Scientist: The target is a serine/threonine protein kinase from Streptomycetaceae: MPTVARAFATAYAEHDAADGGDRSYADAGKRAARLAVGELATDLGQKRPGQEAPWAALRAHQTKQTVKVTSVEVPDGAPAPTPSTAFVRVVYVLTSKPKSGASERRSEQLALRLVHTKFGWRVAELPWA

The starting antibody Fv, numbered sequentially along each chain, is: VH: EVQLVQSGAEVKKPGASVKVSCKASGYTFTFYSMHWVRQAPGQGLEWIGYIYPRRGTTTYARKFQGRVTMTADTSTSTVYMELSSLRSEDTAVYYCARRDTTGPDSLAYWGQGTLVTVSS VL: DVQVTQSPSSLSASVGDRVTITCRSSQSLDSETDYMSISWYLHKPGKAPQLLIYEISKRASGVPDRFSGSGSGTDFTLTISSLQPEDFATYYCQQTYGPLRTFGQGTKVEIK

Structure prediction before any mutation:
Amino acid sequence: MPTVARAFATAYAEHDAADGGDRSYADAGKRAARLAVGELATDLGQKRPGQEAPWAALRAHQTKQTVKVTSVEVPDGAPAPTPSTAFVRVVYVLTSKPKSGASERRSEQLALRLVHTKFGWRVAELPWA
Amino acid sequence: EVQLVQSGAEVKKPGASVKVSCKASGYTFTFYSMHWVRQAPGQGLEWIGYIYPRRGTTTYARKFQGRVTMTADTSTSTVYMELSSLRSEDTAVYYCARRDTTGPDSLAYWGQGTLVTVSS
Amino acid sequence: DVQVTQSPSSLSASVGDRVTITCRSSQSLDSETDYMSISWYLHKPGKAPQLLIYEISKRASGVPDRFSGSGSGTDFTLTISSLQPEDFATYYCQQTYGPLRTFGQGTKVEIK
């Protein structure tokens, strides 16, 4: 379960706006959708309102973003994991490296609800807590 | 307490459009998809689609593709379902329903229903 | 499109009877294509539908233990172990397949 949470957060947050990289801001969501199910998997694969400006900002400097996951934990007050469900918070450092110039780092968080399927654990929801 | 309050009954002529609202309270509006389900007289329940307000994404049943549009207003916590090119068979009670967080396949919270009558 | 067929379309029963309603999906829930599950709803005229069972066999909050769900593959059942007066209603199964929902045609449970 923590392995899928780490992989999802990485795919979800990493964008490669260098030449030859991602074709749009939505490419990260399409990669993350492979680790999701249901409504979330469908929604992540779509281009969404409000992605144009963040993408243009990354493209302007051909910025590559990479993720280092620093923790995967059950938040206080969340239900304990069961064999079929889990709620976790992923904390990660997002490093944004432009083609030229200094890298920038931010600490980010992502809340995930996971379900166990016959294909293993998958992300079912992104509660925005 | 989760509450979904829908707009009042509508009478429409064939070819017109109808826009039904669903105002949500008692939870964080943007975190849950809102579904629409209808029941025509003498018929069973029929799923129309959903909108996920935070992402602005929609998915519609194939039958309604091209005739239905769902929108959300986060400032008023309200979802709208607009059905165009109305026919007499669109006469139904229309329900909004919120997806439950504990089971991604379930619709646990329902509005009171809105009767839409399409008559010549 | 996934199709869902309920049987019977209606049944007559007495208080205390064991009632079984079936739901058949045109596509197996054990498929490798996407997430699939079954929910069951109760619907009375003039009221909103009420969720009874989700994820095939889990009871929704407040639902009595006389309601149970089971099944796998293409075949699923709702069982009411001892029918009560408040259980006369129309019952719907609902399949989830990825983002999509499909309701069965319904089963009306009437007093005998």

Colleague: All the structures and binding outcomes we discuss are computed, and none is measured.

Scientist: What happens with heavy-chain S33F in CDR-H1 together with heavy-chain T57K in CDR-H2?

Colleague: That design ranks far worse than the start, which remains the reference, our best so far. Heavy-chain S33 hydrogen-bonds to target E39, while heavy-chain T57 hydrogen-bonds to target D43 and rests against target Q46 and R48. The variant cannot be placed reliably. Phenylalanine cannot make serine's bond, and lysine may be repelled by target R48, but I can't separate the two effects.

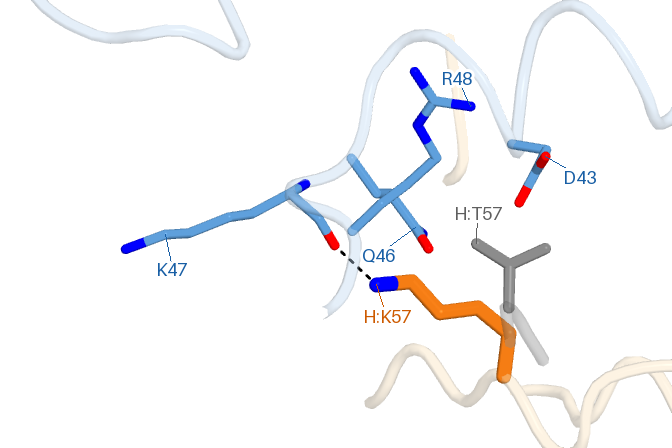
Heavy-chain T57K near target D43, Q46, K47 and R48, with the old side chain gray, the new one orange and the target's residues blue. Throughout, dashed lines are the polar contacts of just the one model drawn; the description keeps to bonds found in a majority of the models.

Scientist: How about heavy-chain Y52L, in CDR-H2?

Colleague: It comes out far behind in the prediction. The tyrosine only grazes target D43 and L126, so its contacts don't explain the drop, and the leucine design has no dependable pose. Perhaps the ring supports the loop's shape.

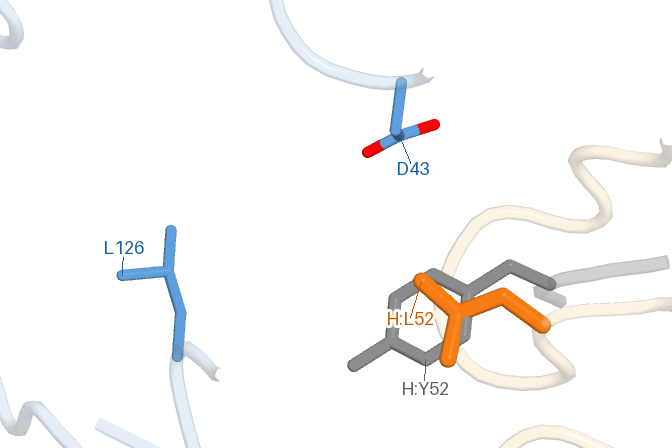
Heavy-chain Y52L beside target D43 and L126.

Scientist: And heavy-chain F31Y in CDR-H1 with heavy-chain D100Q in CDR-H3?

Colleague: The pair is predicted to be very harmful. In the reference, heavy-chain F31 lies against target W128, and heavy-chain D100 makes no consistent contact with the target. The new contacts are too uncertain to read. The aspartate might help organize its own loop, though this design alone cannot assign blame.

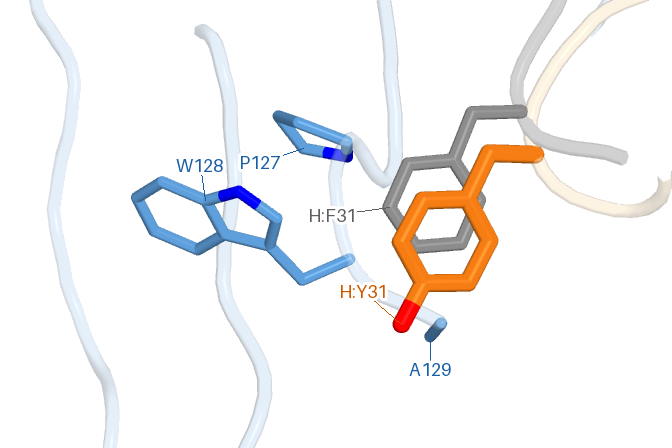
Heavy-chain F31Y with target P127, W128 and A129.

Scientist: What does heavy-chain R55F do in CDR-H2?

Colleague: It ranks better and becomes the reference. The arginine forms a salt bridge with target D43, but also holds its positive charge near target R48. Phenylalanine keeps contact with both and reaches target L44. Removing repulsion and adding hydrophobic contact plausibly outweigh the lost bridge. Nearby, heavy-chain Y50 and Y52 gain packing against target D43, and heavy-chain R54 gains a hydrogen bond to the backbone of target L126.

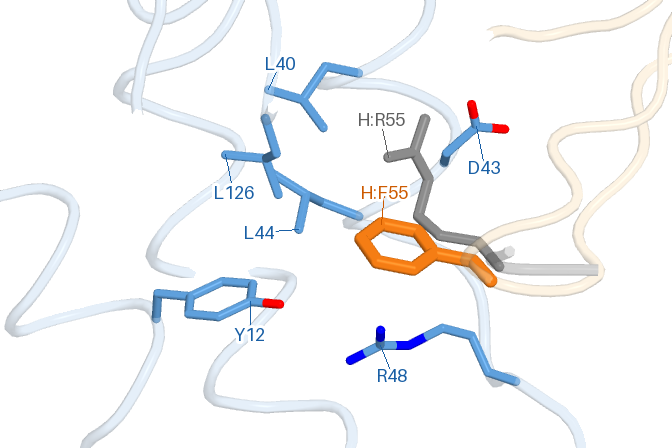
Heavy-chain R55F among target Y12, L40, D43, L44, R48 and L126.

Scientist: On that background, what about heavy-chain S33L plus light-chain D30Y in CDR-L1?

Colleague: Together they underperform badly in silico. They remove the serine's hydrogen bond to target E39 and the aspartate's salt bridge to target K118, and no trustworthy arrangement emerges. Both designs with a bulky hydrophobe at heavy-chain 33 fare poorly, suggesting a need for something small and polar, although each carries a second edit.

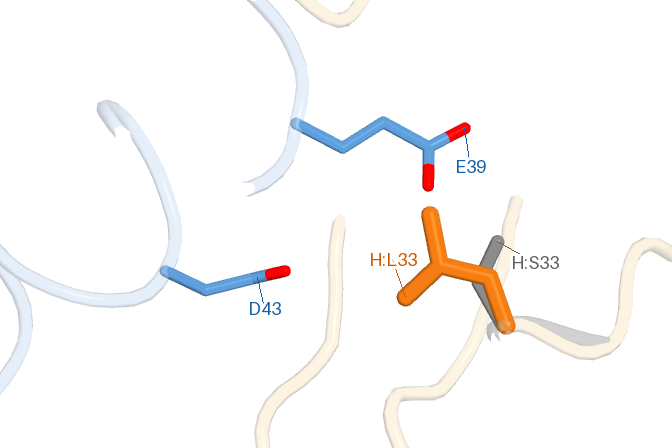
Heavy-chain S33L, overlaid on the earlier design's pose, with target E39 and D43.

Scientist: How does heavy-chain T59Y, in CDR-H2, compare?

Colleague: It is computed to be unfavorable, so threonine stays. The threonine brushes target T42, D43 and Q46, whereas tyrosine settles against target T42. That firmer contact doesn't explain the decline; possibly the large ring fits this spot less comfortably.

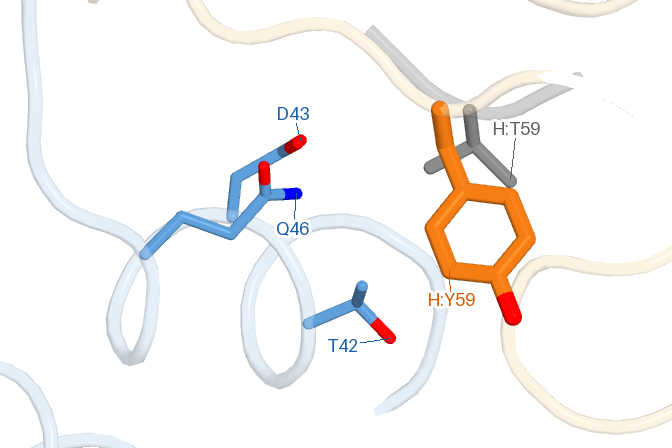
Heavy-chain T59Y next to target T42, D43 and Q46.

Scientist: What about heavy-chain Y50N, in the same loop?

Colleague: It ranks far worse. The tyrosine lies against target E39 and D43 and hydrogen-bonds to the latter. With asparagine, the model cannot settle on a binding position. An amide can form hydrogen bonds too, but this one is probably too short to replace the ring and its hydroxyl.

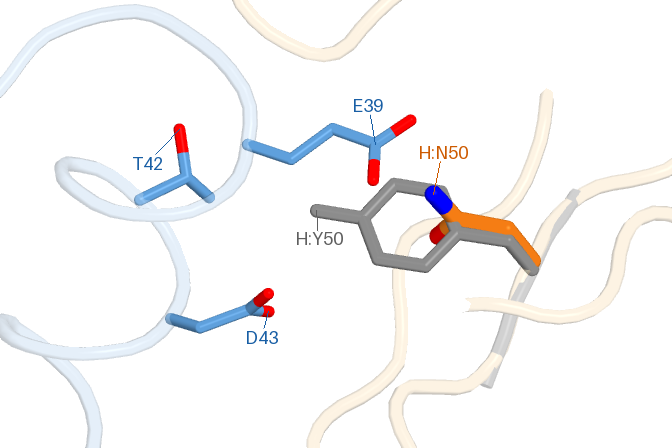
Heavy-chain Y50N, superimposed on the earlier design's pose, with target E39, T42 and D43.

Scientist: And heavy-chain Y50V?

Colleague: That also comes out far behind in the prediction, with no reliable pose. Valine is hydrophobic, but it lacks tyrosine's reach and its side chain cannot hydrogen-bond to target D43. Nonpolar character alone seems insufficient here.

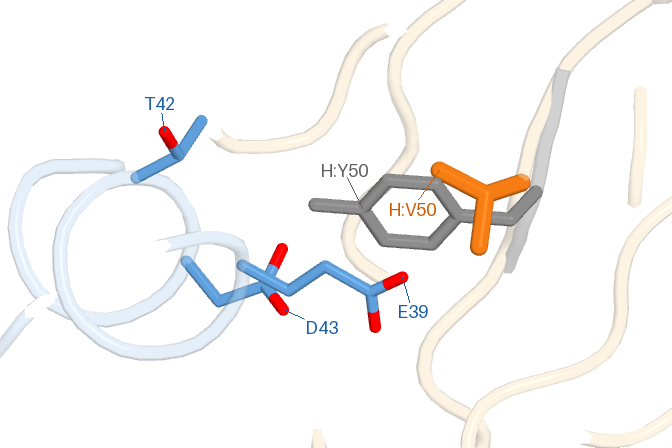
Heavy-chain Y50V, placed on the earlier design's pose, with target E39, T42 and D43.

Scientist: Suppose heavy-chain Y50K and T57L come together?

Colleague: The combination is computed to be strongly unfavorable. Both original side chains hydrogen-bond to target D43, and where their replacements sit is uncertain. Lysine could in principle complement the acidic patch, but it offers no flat ring, and leucine has no hydroxyl. Either loss, or both, could be responsible.

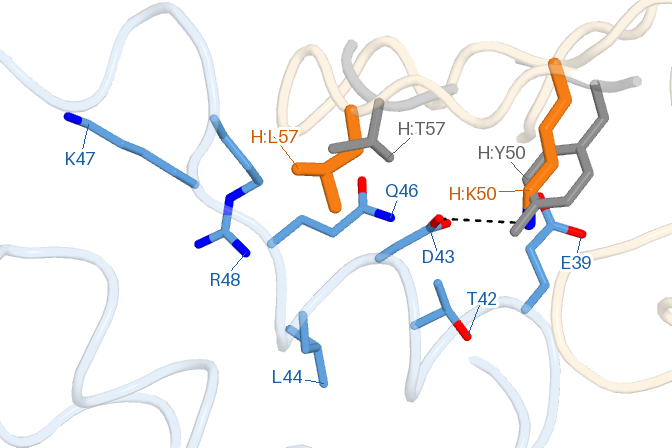
Heavy-chain Y50K and T57L with target residues including E39, D43, Q46 and R48.

Scientist: What about heavy-chain Y50N with light-chain P99H in CDR-L3?

Colleague: This design underperforms by a wide margin in silico. It replaces the tyrosine that meets target E39 and D43 and the proline that leans on target T42, and yields no credible placement. Since heavy-chain Y50N alone already ranks far worse, we learn little about the histidine.

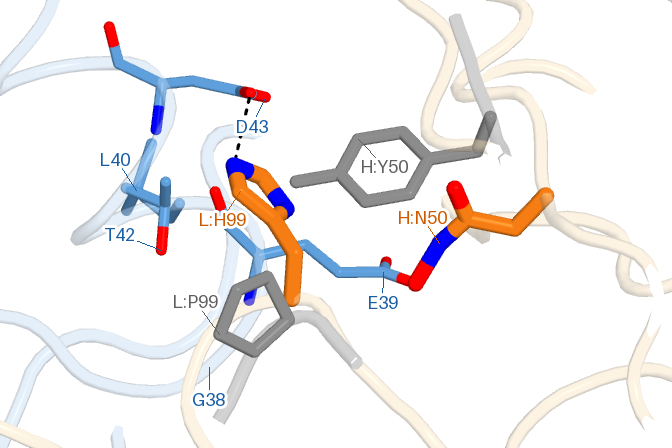
Light-chain P99H and heavy-chain Y50N with target G38, E39, L40, T42 and D43.

Scientist: How does heavy-chain R99G fare in CDR-H3?

Colleague: It is predicted to be very harmful. The arginine lies against target E39 and E125 and forms salt bridges with both, while the glycine design's position is unresolved. Glycine removes charge and bulk and makes the backbone more flexible, any of which could matter beside these acidic residues.

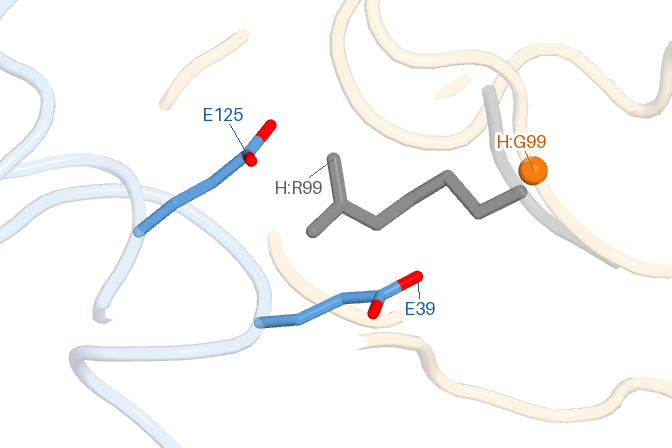
Heavy-chain R99G, overlaid on the earlier design's pose, with target E39 and E125.

Scientist: And light-chain P99A by itself?

Colleague: It comes out ahead in the prediction, joining heavy-chain R55F in the new reference. Proline contacts target T42, and alanine fits against both target T42 and E39. Heavy-chain T59 also gains a hydrogen bond to target Q46. My inference is that releasing proline's backbone constraint, while keeping the side chain small, lets the antibody sit more snugly along this helix.

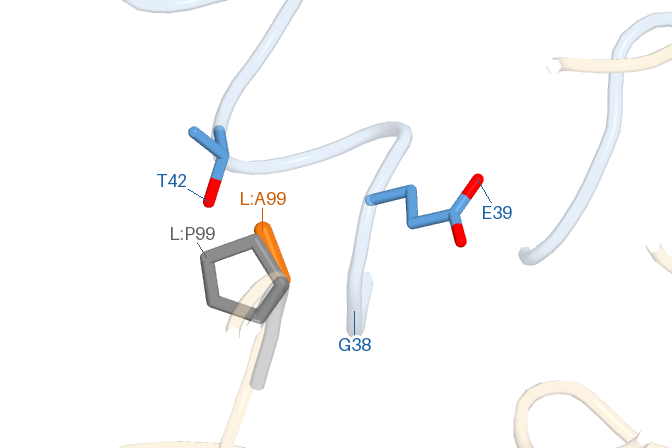
Light-chain P99A beside target G38, E39 and T42.

Scientist: What does light-chain D30Y do by itself?

Colleague: It is predicted to be harmless, ranking about level, and the reference is unchanged. The aspartate now only skims target K118, whereas tyrosine rests against it. Meanwhile, light-chain D34 loses its hydrogen bond to the backbone of target G38, so gain and loss may cancel. This points toward heavy-chain S33L as the trouble in the earlier pairing, though the background differs.

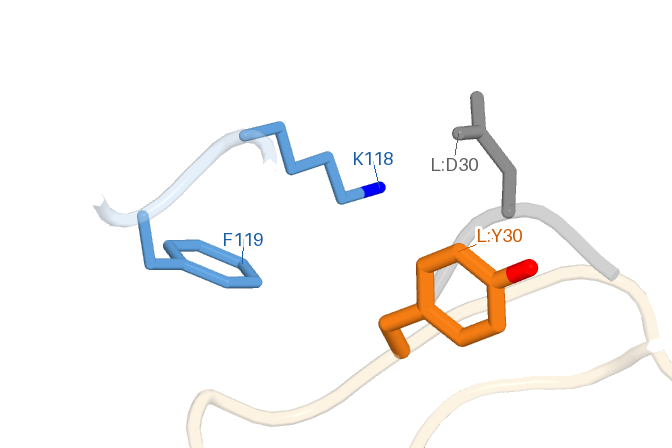
Light-chain D30Y, with the old binder overlaid on the new pose, near target K118 and F119.

Scientist: What about heavy-chain F31Y with light-chain D30E?

Colleague: The pair outperforms the reference in silico, and both edits are kept. Glutamate, longer than aspartate, forms a salt bridge with target K118. The tyrosine retains phenylalanine's contacts with target P127 and W128 but loses target A129. Light-chain E32 gains a salt bridge with target R122, and light-chain T33 gains a backbone-to-backbone hydrogen bond with target G38 and contact with target A41. Light-chain D34 gives up its bond to target G38.

The gains cluster in CDR-L1, but neither edit is isolated, so neither takes the credit. Tyrosine is at least tolerated here, which makes heavy-chain D100Q the likelier problem in the earlier pairing.

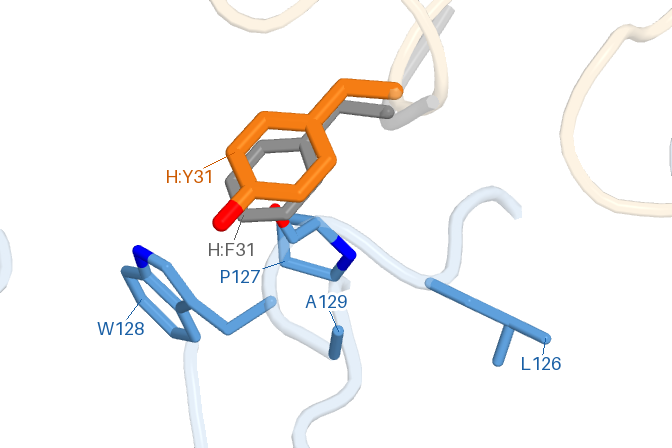
Heavy-chain F31Y against target L126, P127, W128 and A129.

Scientist: Where does that leave the ranking?

Colleague: The best design carries heavy-chain F31Y and R55F with light-chain D30E and P99A. It ranks far better than the start, and its interface is predicted with confidence. Its sequence is: VH: EVQLVQSGAEVKKPGASVKVSCKASGYTFTYYSMHWVRQAPGQGLEWIGYIYPRFGTTTYARKFQGRVTMTADTSTSTVYMELSSLRSEDTAVYYCARRDTTGPDSLAYWGQGTLVTVSS VL: DVQVTQSPSSLSASVGDRVTITCRSSQSLESETDYMSISWYLHKPGKAPQLLIYEISKRASGVPDRFSGSGSGTDFTLTISSLQPEDFATYYCQQTYGALRTFGQGTKVEIK

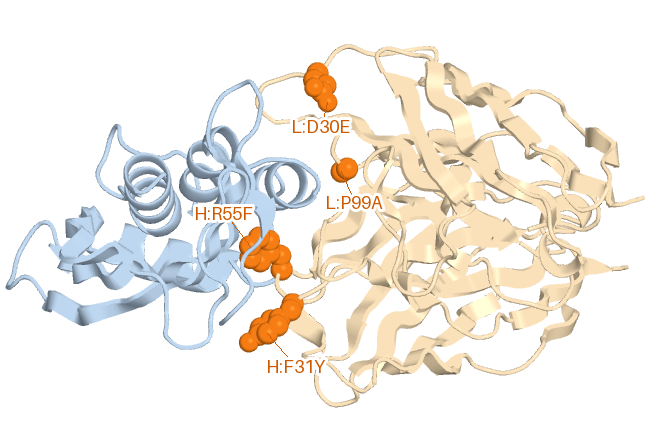
The whole final complex, with the target pale blue, the binder pale orange and the side chains that differ from the start as orange spheres.

Scientist: So what does this target want from a binder?

Colleague: The predictions favor well-placed partners for its acidic residues. Target E39 takes hydrogen bonds from heavy-chain S33 and H35 and a salt bridge from light-chain R101. Target D43 takes hydrogen bonds from heavy-chain Y50 and T57, with the ring of heavy-chain Y52 alongside. Target E125 pairs with heavy-chain R99.

Around that core, they favor phenylalanine at heavy-chain 55 by target L44 and R48, and a small alanine at light-chain 99. The best design also keeps an aromatic ring at heavy-chain 31 against target W128, and glutamates at light-chain 30 and 32 facing target K118 and R122.

They argue against replacing heavy-chain Y50, Y52 or R99 with smaller side chains, and against tyrosine at heavy-chain 59. Less certainly, they suggest avoiding bulky hydrophobes at heavy-chain 33, the loss of heavy-chain T57 or D100, and positive charge beside target R48.